# Mutating a nanobody against a DUF3427 domain-containing protein

The target is a DUF3427 domain-containing protein from *Peribacillus simplex*.

Target sequence: MANYRTTHSSFRGSTLQNEIGGAHYFLFIDLHKEADIDENINYKDKFISQKQFQWESPNNTKVDSDRGRDLTQNEAYGKTIHLFVRKYKTVNNVTQRYTYIGSANALSYQNEKPIEIQYLLENKMPMDLYQEFEPEKAVF

Starting nanobody, numbered sequentially like the target: QVQLVESGGGLVRTGGSLRLSCAASGSGGSIYYFKWYRQAPGLQREWIATIRRDGPDLYASSVEGRFTGSRENEETVYLYLNNLEPEDTAVYYCEVYVTRDDDVYWGQGTQVTVSS

In silico complex, binder last:
């Protein structure tokens, strides 16, 4: 149950939400980015496999910061990363629901501001779900 | 087929040391990481260490400075448990992510008991 000390950031089709001082981060990701989004917003939020998801942090996140450490070294800092994903924000003007994929742990990361992070899911996605969410082009 | 076996647990007095072993045969050298977890009765599983192929080893604050991981070869790691305390009593589990399989494997666990 959320309390009134929850923070959240929305950026490039992602929302990052957490309780101040809490142990849980909630990532809400729209995989299909709107065509008129700022050209500086990258398109790197994608499933690499049934178990690996690539995601970019908020643009101002440094690796050496409380948020950066929590996102890139979540197990070391006692944080749980929860992944909620939808392919499209809207279909026929109806806002789509997120699918809860599960919790994940940081596997590796590169760069900063934003940080590109690879997450490993606790539970492997069923193949049918992965096929729905995988990139429309071949995965490399 | 990947087979993962932990060993090296036992009964030790406070201040003592143990060496745990995790051997993940059949992985074909495709192990991205070894992780150590522990679970005491009635508690949730606690992450304690990650030993990766590429990158620094990581430790939970509760064990940092006392526990050290070491890679024996591509399929085997050790976890050295030093200066043990009764609070370290738990079943210790090894987890491996095998990139060839895109999947994670767990062992049966090895019991560590620290007496006062």
């Amino acid at each position: 149950m959320a309390n009134y000390r929850t923070t959240h950031s929305s950026f490039r089709g992602s929302t990052l939400q957490n309780e101040i001082g809490g142990a849980h981060y909630f990532l809400f990701i729209d995989l299909h980015k709107e065509a008129d989004i700022d050209e500086n917003i990258n398109y790197k939020d994608k499933f690499i496999s049934q178990k690996q998801f690539q995601w970019e942090s908020p643009n101002n996140t440094k690796v050496d910061s409380d948020r950066g450490r929590d996102l890139t070294q979540n197990e070391a800092y006692g944080k749980t990363i929860h992944l909620f994903v939808r392919k499209y924000k809207t279909v026929n003007n109806v806002t789509q629901r997120y699918t809860y994929i599960g919790s994940a742990n940081a596997l590796s990361y590169q760069n900063e501001k934003p940080i590109e992070i690879q997450y490993l899911l606790e539970n492997k996605m069923p193949m049918d779900l992965y096929q729905e969410f995988e990139p429309e082009k071949a995965v490399f | 087929q990947v087979q993962l076996v932990e060993s090296g647990g036992g009964l030790v007095r406070t201040g003592g040391s143990l060496r745990l072993s995790c051997a993940a045969s059949g992985s074909g050298g495709s192990i991205y990481y070894f992780k150590w977890y522990r679970q005491a009765p009635g508690l949730q599983r606690e992450w304690i260490a990650t030993i990766r192929r590429d990158g620094p080893d990581l430790y939970a604050s509760s064990v940092e400075g006392r526990f050290t991981g070491s890679r024996e070869n591509e399929e085997t790691v050790y976890l050295y448990l030093n200066n043990l305390e009764p609070e370290d009593t738990a079943v210790y589990y090894c987890e491996v992510y095998v990139t060839r399989d895109d999947d994670v494997y767990w062992g049966q666990g090895t019991q560590v008991t620290v007496s006062s």

Every structure and outcome here is computed, and nothing has been measured.

## Val104Ser

Val104, in the nanobody's CDR3, rests against the target's Lys51. Replacing it with serine is expected to reduce affinity.

The serine hydrogen-bonds to Lys51, and the binder's Asp103 gains a salt bridge to the same lysine, but its Tyr97 loses contact with target Leu107. The exposed polar contacts probably fail to repay the lost nonpolar packing. The starting design remains the incumbent, the best so far.

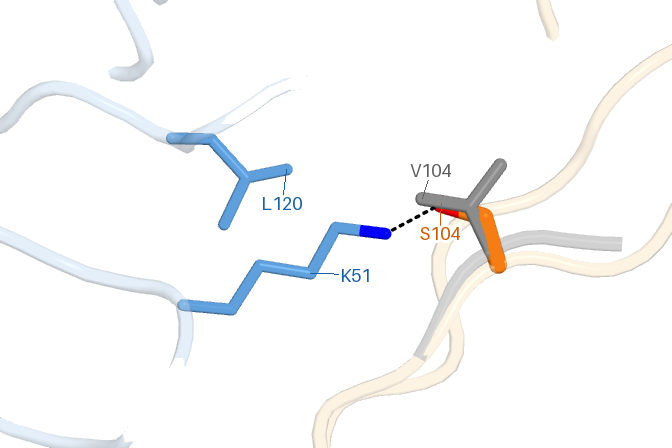
Val104Ser near target Lys51 and Leu120, with the old side chain gray, the new one orange and target residues blue. These views use one predicted model apiece and draw its polar contacts as dashes; only those that persist from model to model count as bonds in the text.

## Tyr33Trp

In CDR1, Tyr33 lies against the target's Leu107 and Leu120. The tryptophan mutant is a far poorer predicted binder.

It has no reliable docked position. Tryptophan usually suits leucine neighbors, so the likely problem is fitting its larger ring system into this space.

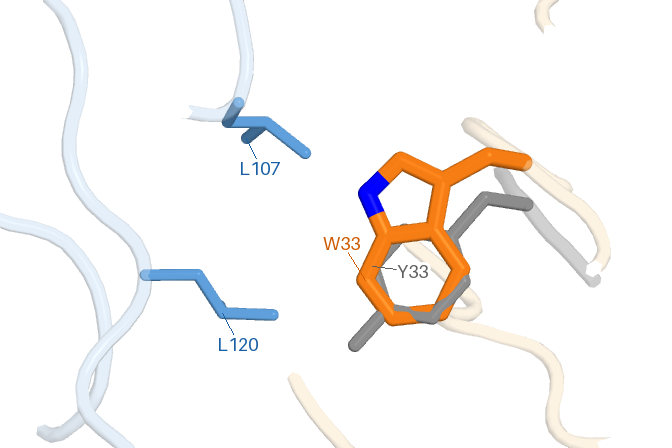
Tyr33Trp with target Leu107 and Leu120.

## Asp102Met

Asp102 in CDR3 hydrogen-bonds to the target's Ser49 and the backbone of Gln50, while its own backbone bonds to target Lys124. Methionine here is predicted to be very harmful.

The complex can no longer be modelled with confidence. A largely nonpolar side chain is presumably a poor substitute for a carboxylate among these hydrogen-bond donors.

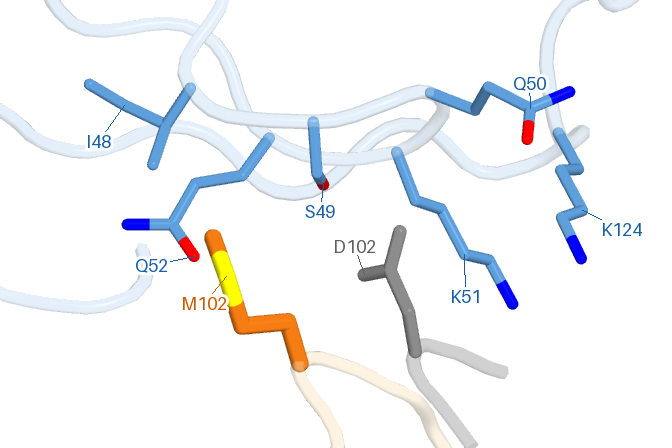
Asp102Met with target Ile48 through Gln52 and Lys124.

## Tyr97Ile

Tyr97, another CDR3 residue, shares the target's Leu107 and Leu120 with the binder's Tyr33. Swapping it for isoleucine is expected to reduce affinity sharply.

No dependable binding arrangement emerges. Isoleucine is hydrophobic, but a short, branched side chain may lack the reach and flat face needed to cover the leucines.

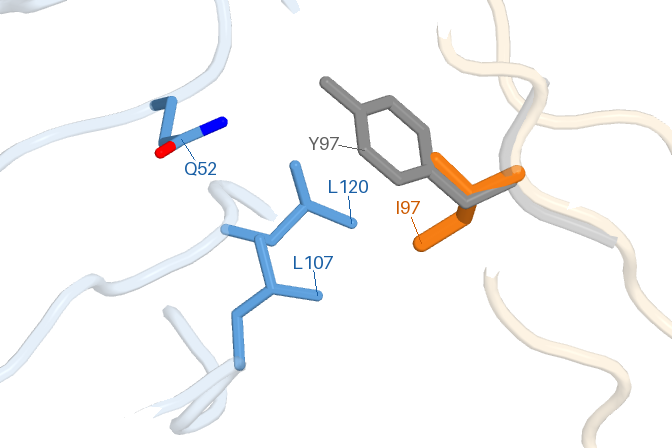
Tyr97Ile laid onto the earlier design's pose, with target Gln52, Leu107 and Leu120.

## Asp101Tyr

Asp101 in CDR3 hydrogen-bonds to target Lys124 through its backbone. A tyrosine in its place is predicted to be harmless, though no real improvement, so the incumbent stays.

The backbone bond survives. Since that bond does not involve the side chain, this position can apparently accept quite different chemistry.

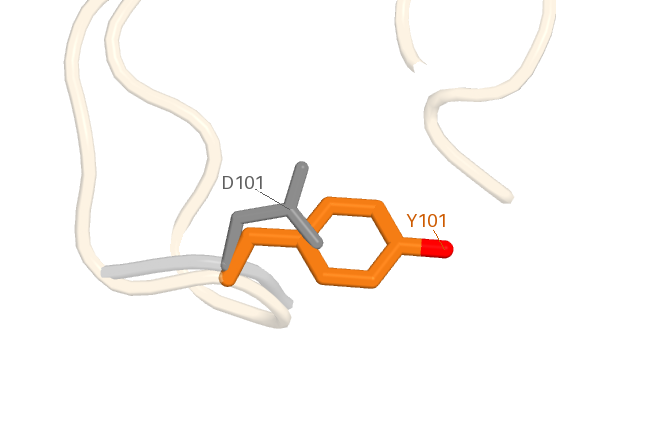
Asp101Tyr, with no target residue close enough to draw.

## Tyr97Phe

This mutation removes only the hydroxyl from the CDR3 ring that contacts target Leu107 and Leu120. The result is a poorer predicted binder, although the loss is smaller than with isoleucine.

Phenylalanine keeps both leucines and also touches target Gln52, while the binder's Asp102 loses its bond to the backbone of target Gln50. The ring seems to do much of the work, with the hydroxyl perhaps helping to position the loop.

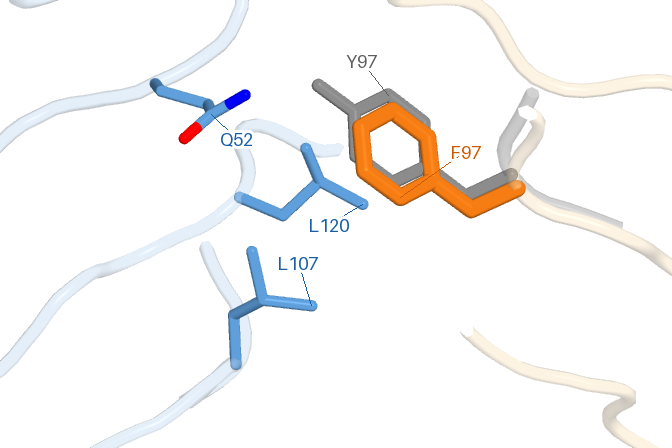
Tyr97Phe with target Gln52, Leu107 and Leu120.

## Gly55Gln

Gly55 sits in CDR2 and has no consistent contact with the target. Putting glutamine there is expected to enhance affinity, and this mutant becomes the incumbent.

The new residue grazes the target's Ser108 and Tyr109. A long polar side chain may extend the interface along this strand, though such light contact only partly explains the gain.

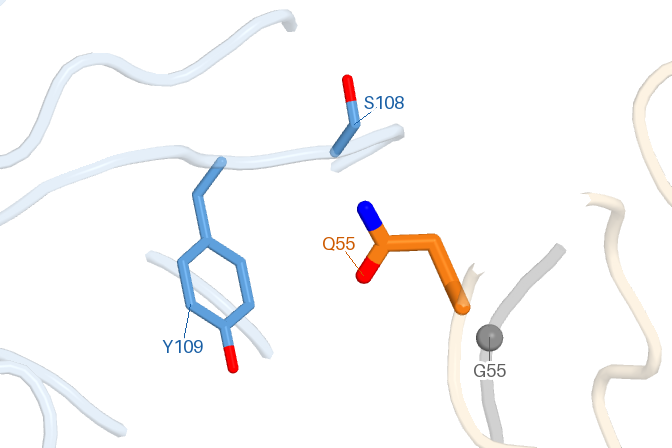
Gly55Gln with target Ser108 and Tyr109.

## Tyr32Trp with Gln55

In the new incumbent, CDR1's Tyr32 leans on target Leu107. With tryptophan instead, predicted affinity is about the same, and the mutation is not kept.

The larger ring contacts target Ser108 rather than Leu107, which looks like an even trade.

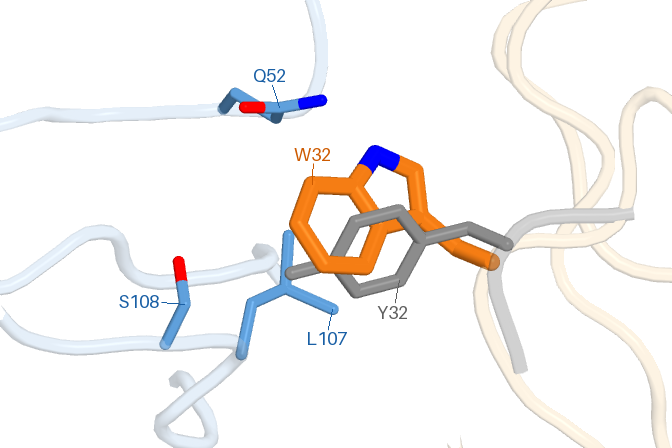
Tyr32Trp with target Gln52, Leu107 and Ser108.

## Asp101Glu

Glutamate keeps the charge but lengthens the side chain of Asp101, the CDR3 residue whose backbone bonds to target Lys124. The change is predicted to be roughly neutral, and aspartate stays.

As with tyrosine, the bond persists, supporting the idea that the backbone is what counts here.

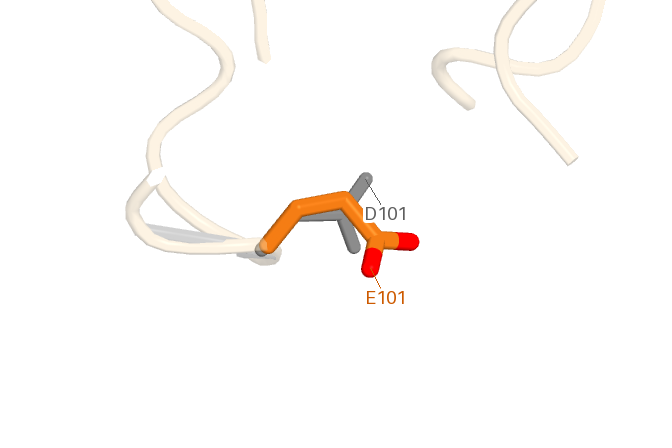
Asp101Glu, with no target residue close enough to draw.

## Val98Ser

Val98 in CDR3 makes no lasting contact with the target. The serine mutant is a better predicted binder and takes over as the incumbent, now carrying Gln55 and Ser98.

Serine makes no steady contact either, but the binder's Gln55 gains a hydrogen bond to the backbone of target Tyr109. The effect seems indirect, perhaps a shift in how the loops settle; the contacts do not reveal the mechanism.

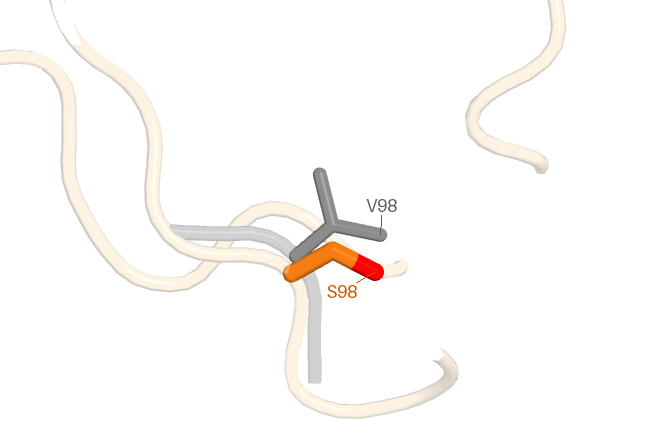
Val98Ser, with no target residue close enough to draw.

## Tyr97Ser

In this incumbent, Tyr97 hydrogen-bonds to target Gln52 as well as covering Leu107 and Leu120. Cutting it back to serine is predicted to be severely harmful.

The modelled placement of the nanobody becomes uncertain. Serine offers a hydroxyl, but probably cannot reach Gln52 or cover the leucines. Alongside isoleucine and phenylalanine, it suggests that the ring matters most and the hydroxyl at its tip adds to it.

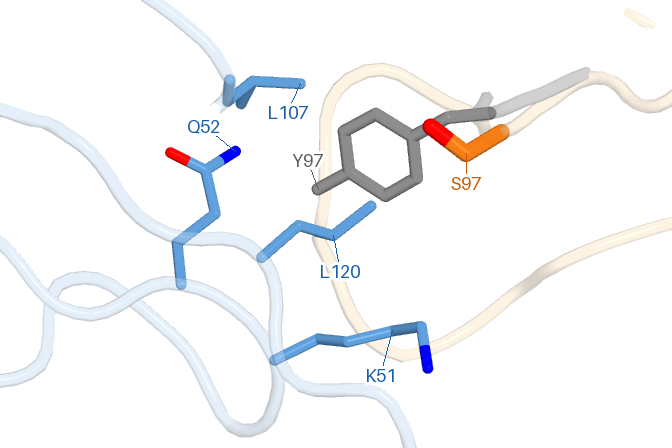
Tyr97Ser laid onto the earlier design's pose, with target Lys51, Gln52, Leu107 and Leu120.

## Asp102Gly

Asp102 now hydrogen-bonds to target Ser49 and nestles against Lys124, to which its backbone also bonds. Glycine is expected to reduce affinity greatly.

This mutant yields no trustworthy model of the complex. Glycine could in principle keep the backbone bond, so the lost side chain, possibly with added loop flexibility, is the likely cause.

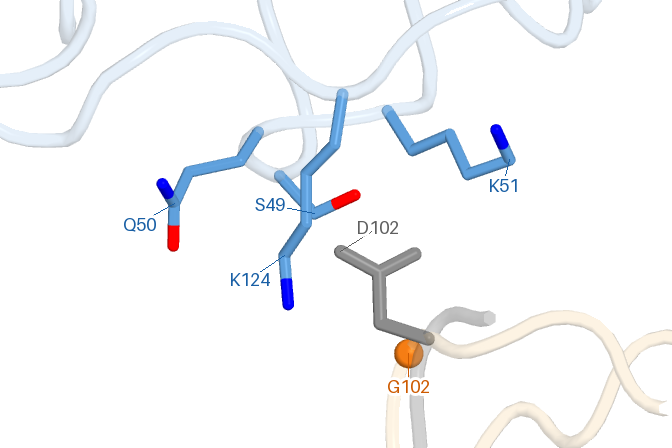
Asp102Gly with target Ser49, Gln50, Lys51 and Lys124.

## Asp103Arg

Next along CDR3, Asp103 only brushes the target's Lys51 and Lys124. Reversing its charge with arginine gives a much poorer predicted binder.

Arginine finds no stable partner, and the binder's Asp101 loses its backbone bond to Lys124. Repulsion from the lysines plausibly displaces the loop, so even a lightly contacting residue can matter through its charge.

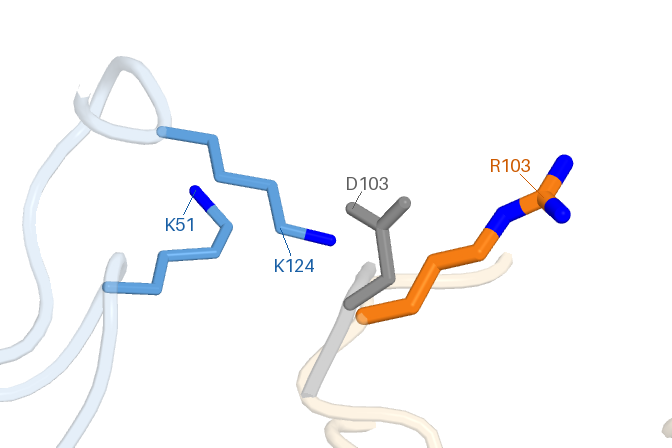
Asp103Arg with target Lys51 and Lys124.

## Asp102Gln

Here a longer, neutral amide replaces the aspartate that engages target Ser49 and Lys124. A large drop in affinity is predicted.

Glutamine merely skims target Ser49 and Lys51, and the bonds from binder positions 101 and 102 to Lys124 both disappear. Polarity alone seems insufficient: the site probably wants aspartate's charge, its short reach, or both.

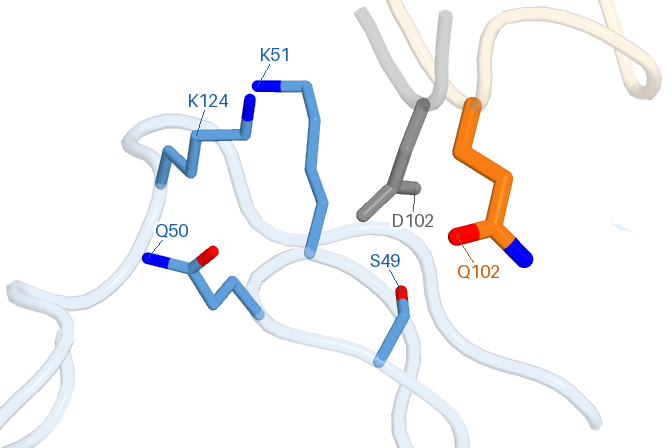
Asp102Gln with target Ser49, Gln50, Lys51 and Lys124.

## Tyr32Trp with Gln55 and Ser98

Tyr32 still contacts target Leu107, and tryptophan is now tested in an incumbent that includes Ser98. In this setting, the mutation is expected to reduce affinity.

The ring stays on Leu107 instead of moving to Ser108. The contacts do not explain the loss, but the earlier neutral result suggests that a mutation's effect can depend on the rest of the binder.

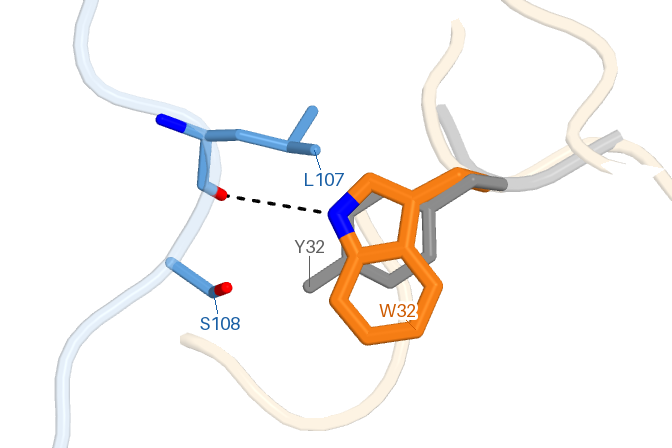
Tyr32Trp with target Leu107 and Ser108.

## Lys35Ala

Lys35 in CDR1 forms a salt bridge with Glu75, on a helix of the target. Alanine is predicted to be highly harmful.

The mutant cannot be placed on the target with any assurance. Removing the lysine probably leaves Glu75 in the interface without its counter-charge.

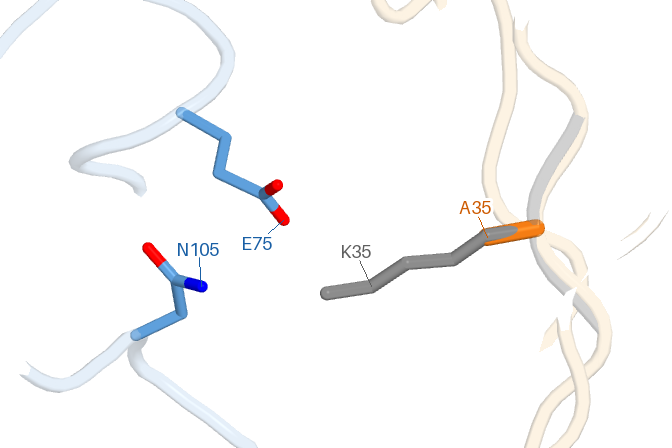
Lys35Ala laid onto the earlier design's pose, with target Glu75 and Asn105.

## Asp102His

Histidine puts a ring where Asp102 meets the target's Ser49 and Lys124. This mutant is a far poorer predicted binder, and the incumbent stands.

No convincing bound structure is found. Histidine can hydrogen-bond, but like methionine, glycine and glutamine it lacks a compact negative group, which is probably what this lysine-flanked site prefers.

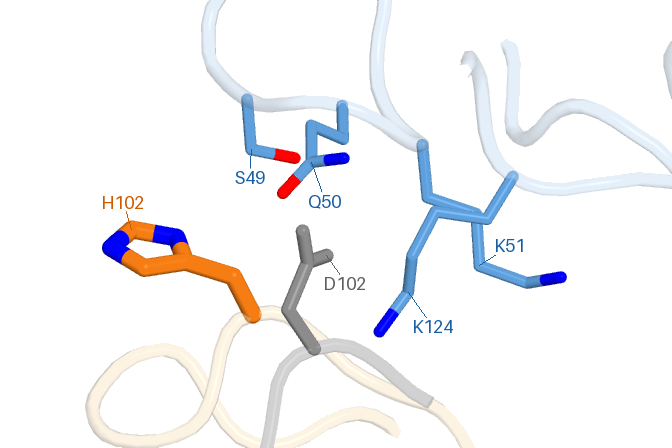
Asp102His with target Ser49, Gln50, Lys51 and Lys124.

## The design with Gly55Gln and Val98Ser

The best design overall carries Gly55Gln and Val98Ser. It is a far better predicted binder than the start, with moderate confidence in its modelled interface.

Final sequence: QVQLVESGGGLVRTGGSLRLSCAASGSGGSIYYFKWYRQAPGLQREWIATIRRDQPDLYASSVEGRFTGSRENEETVYLYLNNLEPEDTAVYYCEVYSTRDDDVYWGQGTQVTVSS

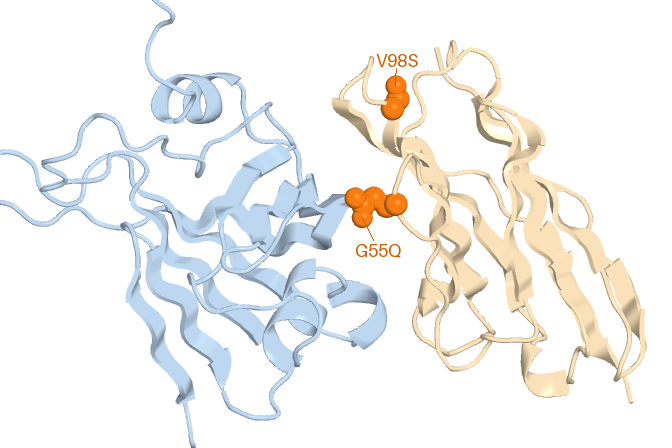
The final complex, with the target pale blue, the binder pale orange and the side chains that differ from the start as orange spheres.

## What this target wants from a binder

The predictions favor aromatic cover for the target's Leu107 and Leu120, supplied by the binder's Tyr33 and Tyr97, with Tyr32 also on Leu107. Position 97 does best with both ring and hydroxyl. Tryptophan is strongly disfavored at 33 and brings no gain at 32.

They also favor complementary charges. Binder Lys35 pairs with target Glu75, supported by the untested framework residues Tyr37 and Trp47. Near the target's Ser49, Lys51 and Lys124, the preference is for aspartate at binder position 102, no arginine at 103, and nonpolar valine over serine at 104. Position 101 works through its backbone and tolerates both replacements tried.

The predicted gains come from positions that began without steady contacts: glutamine at 55, which reaches target Ser108 and Tyr109, and serine at 98, which seems to act indirectly. The models favor building outward in this way while preserving the tyrosines, the salt bridge and the acidic CDR3 loop.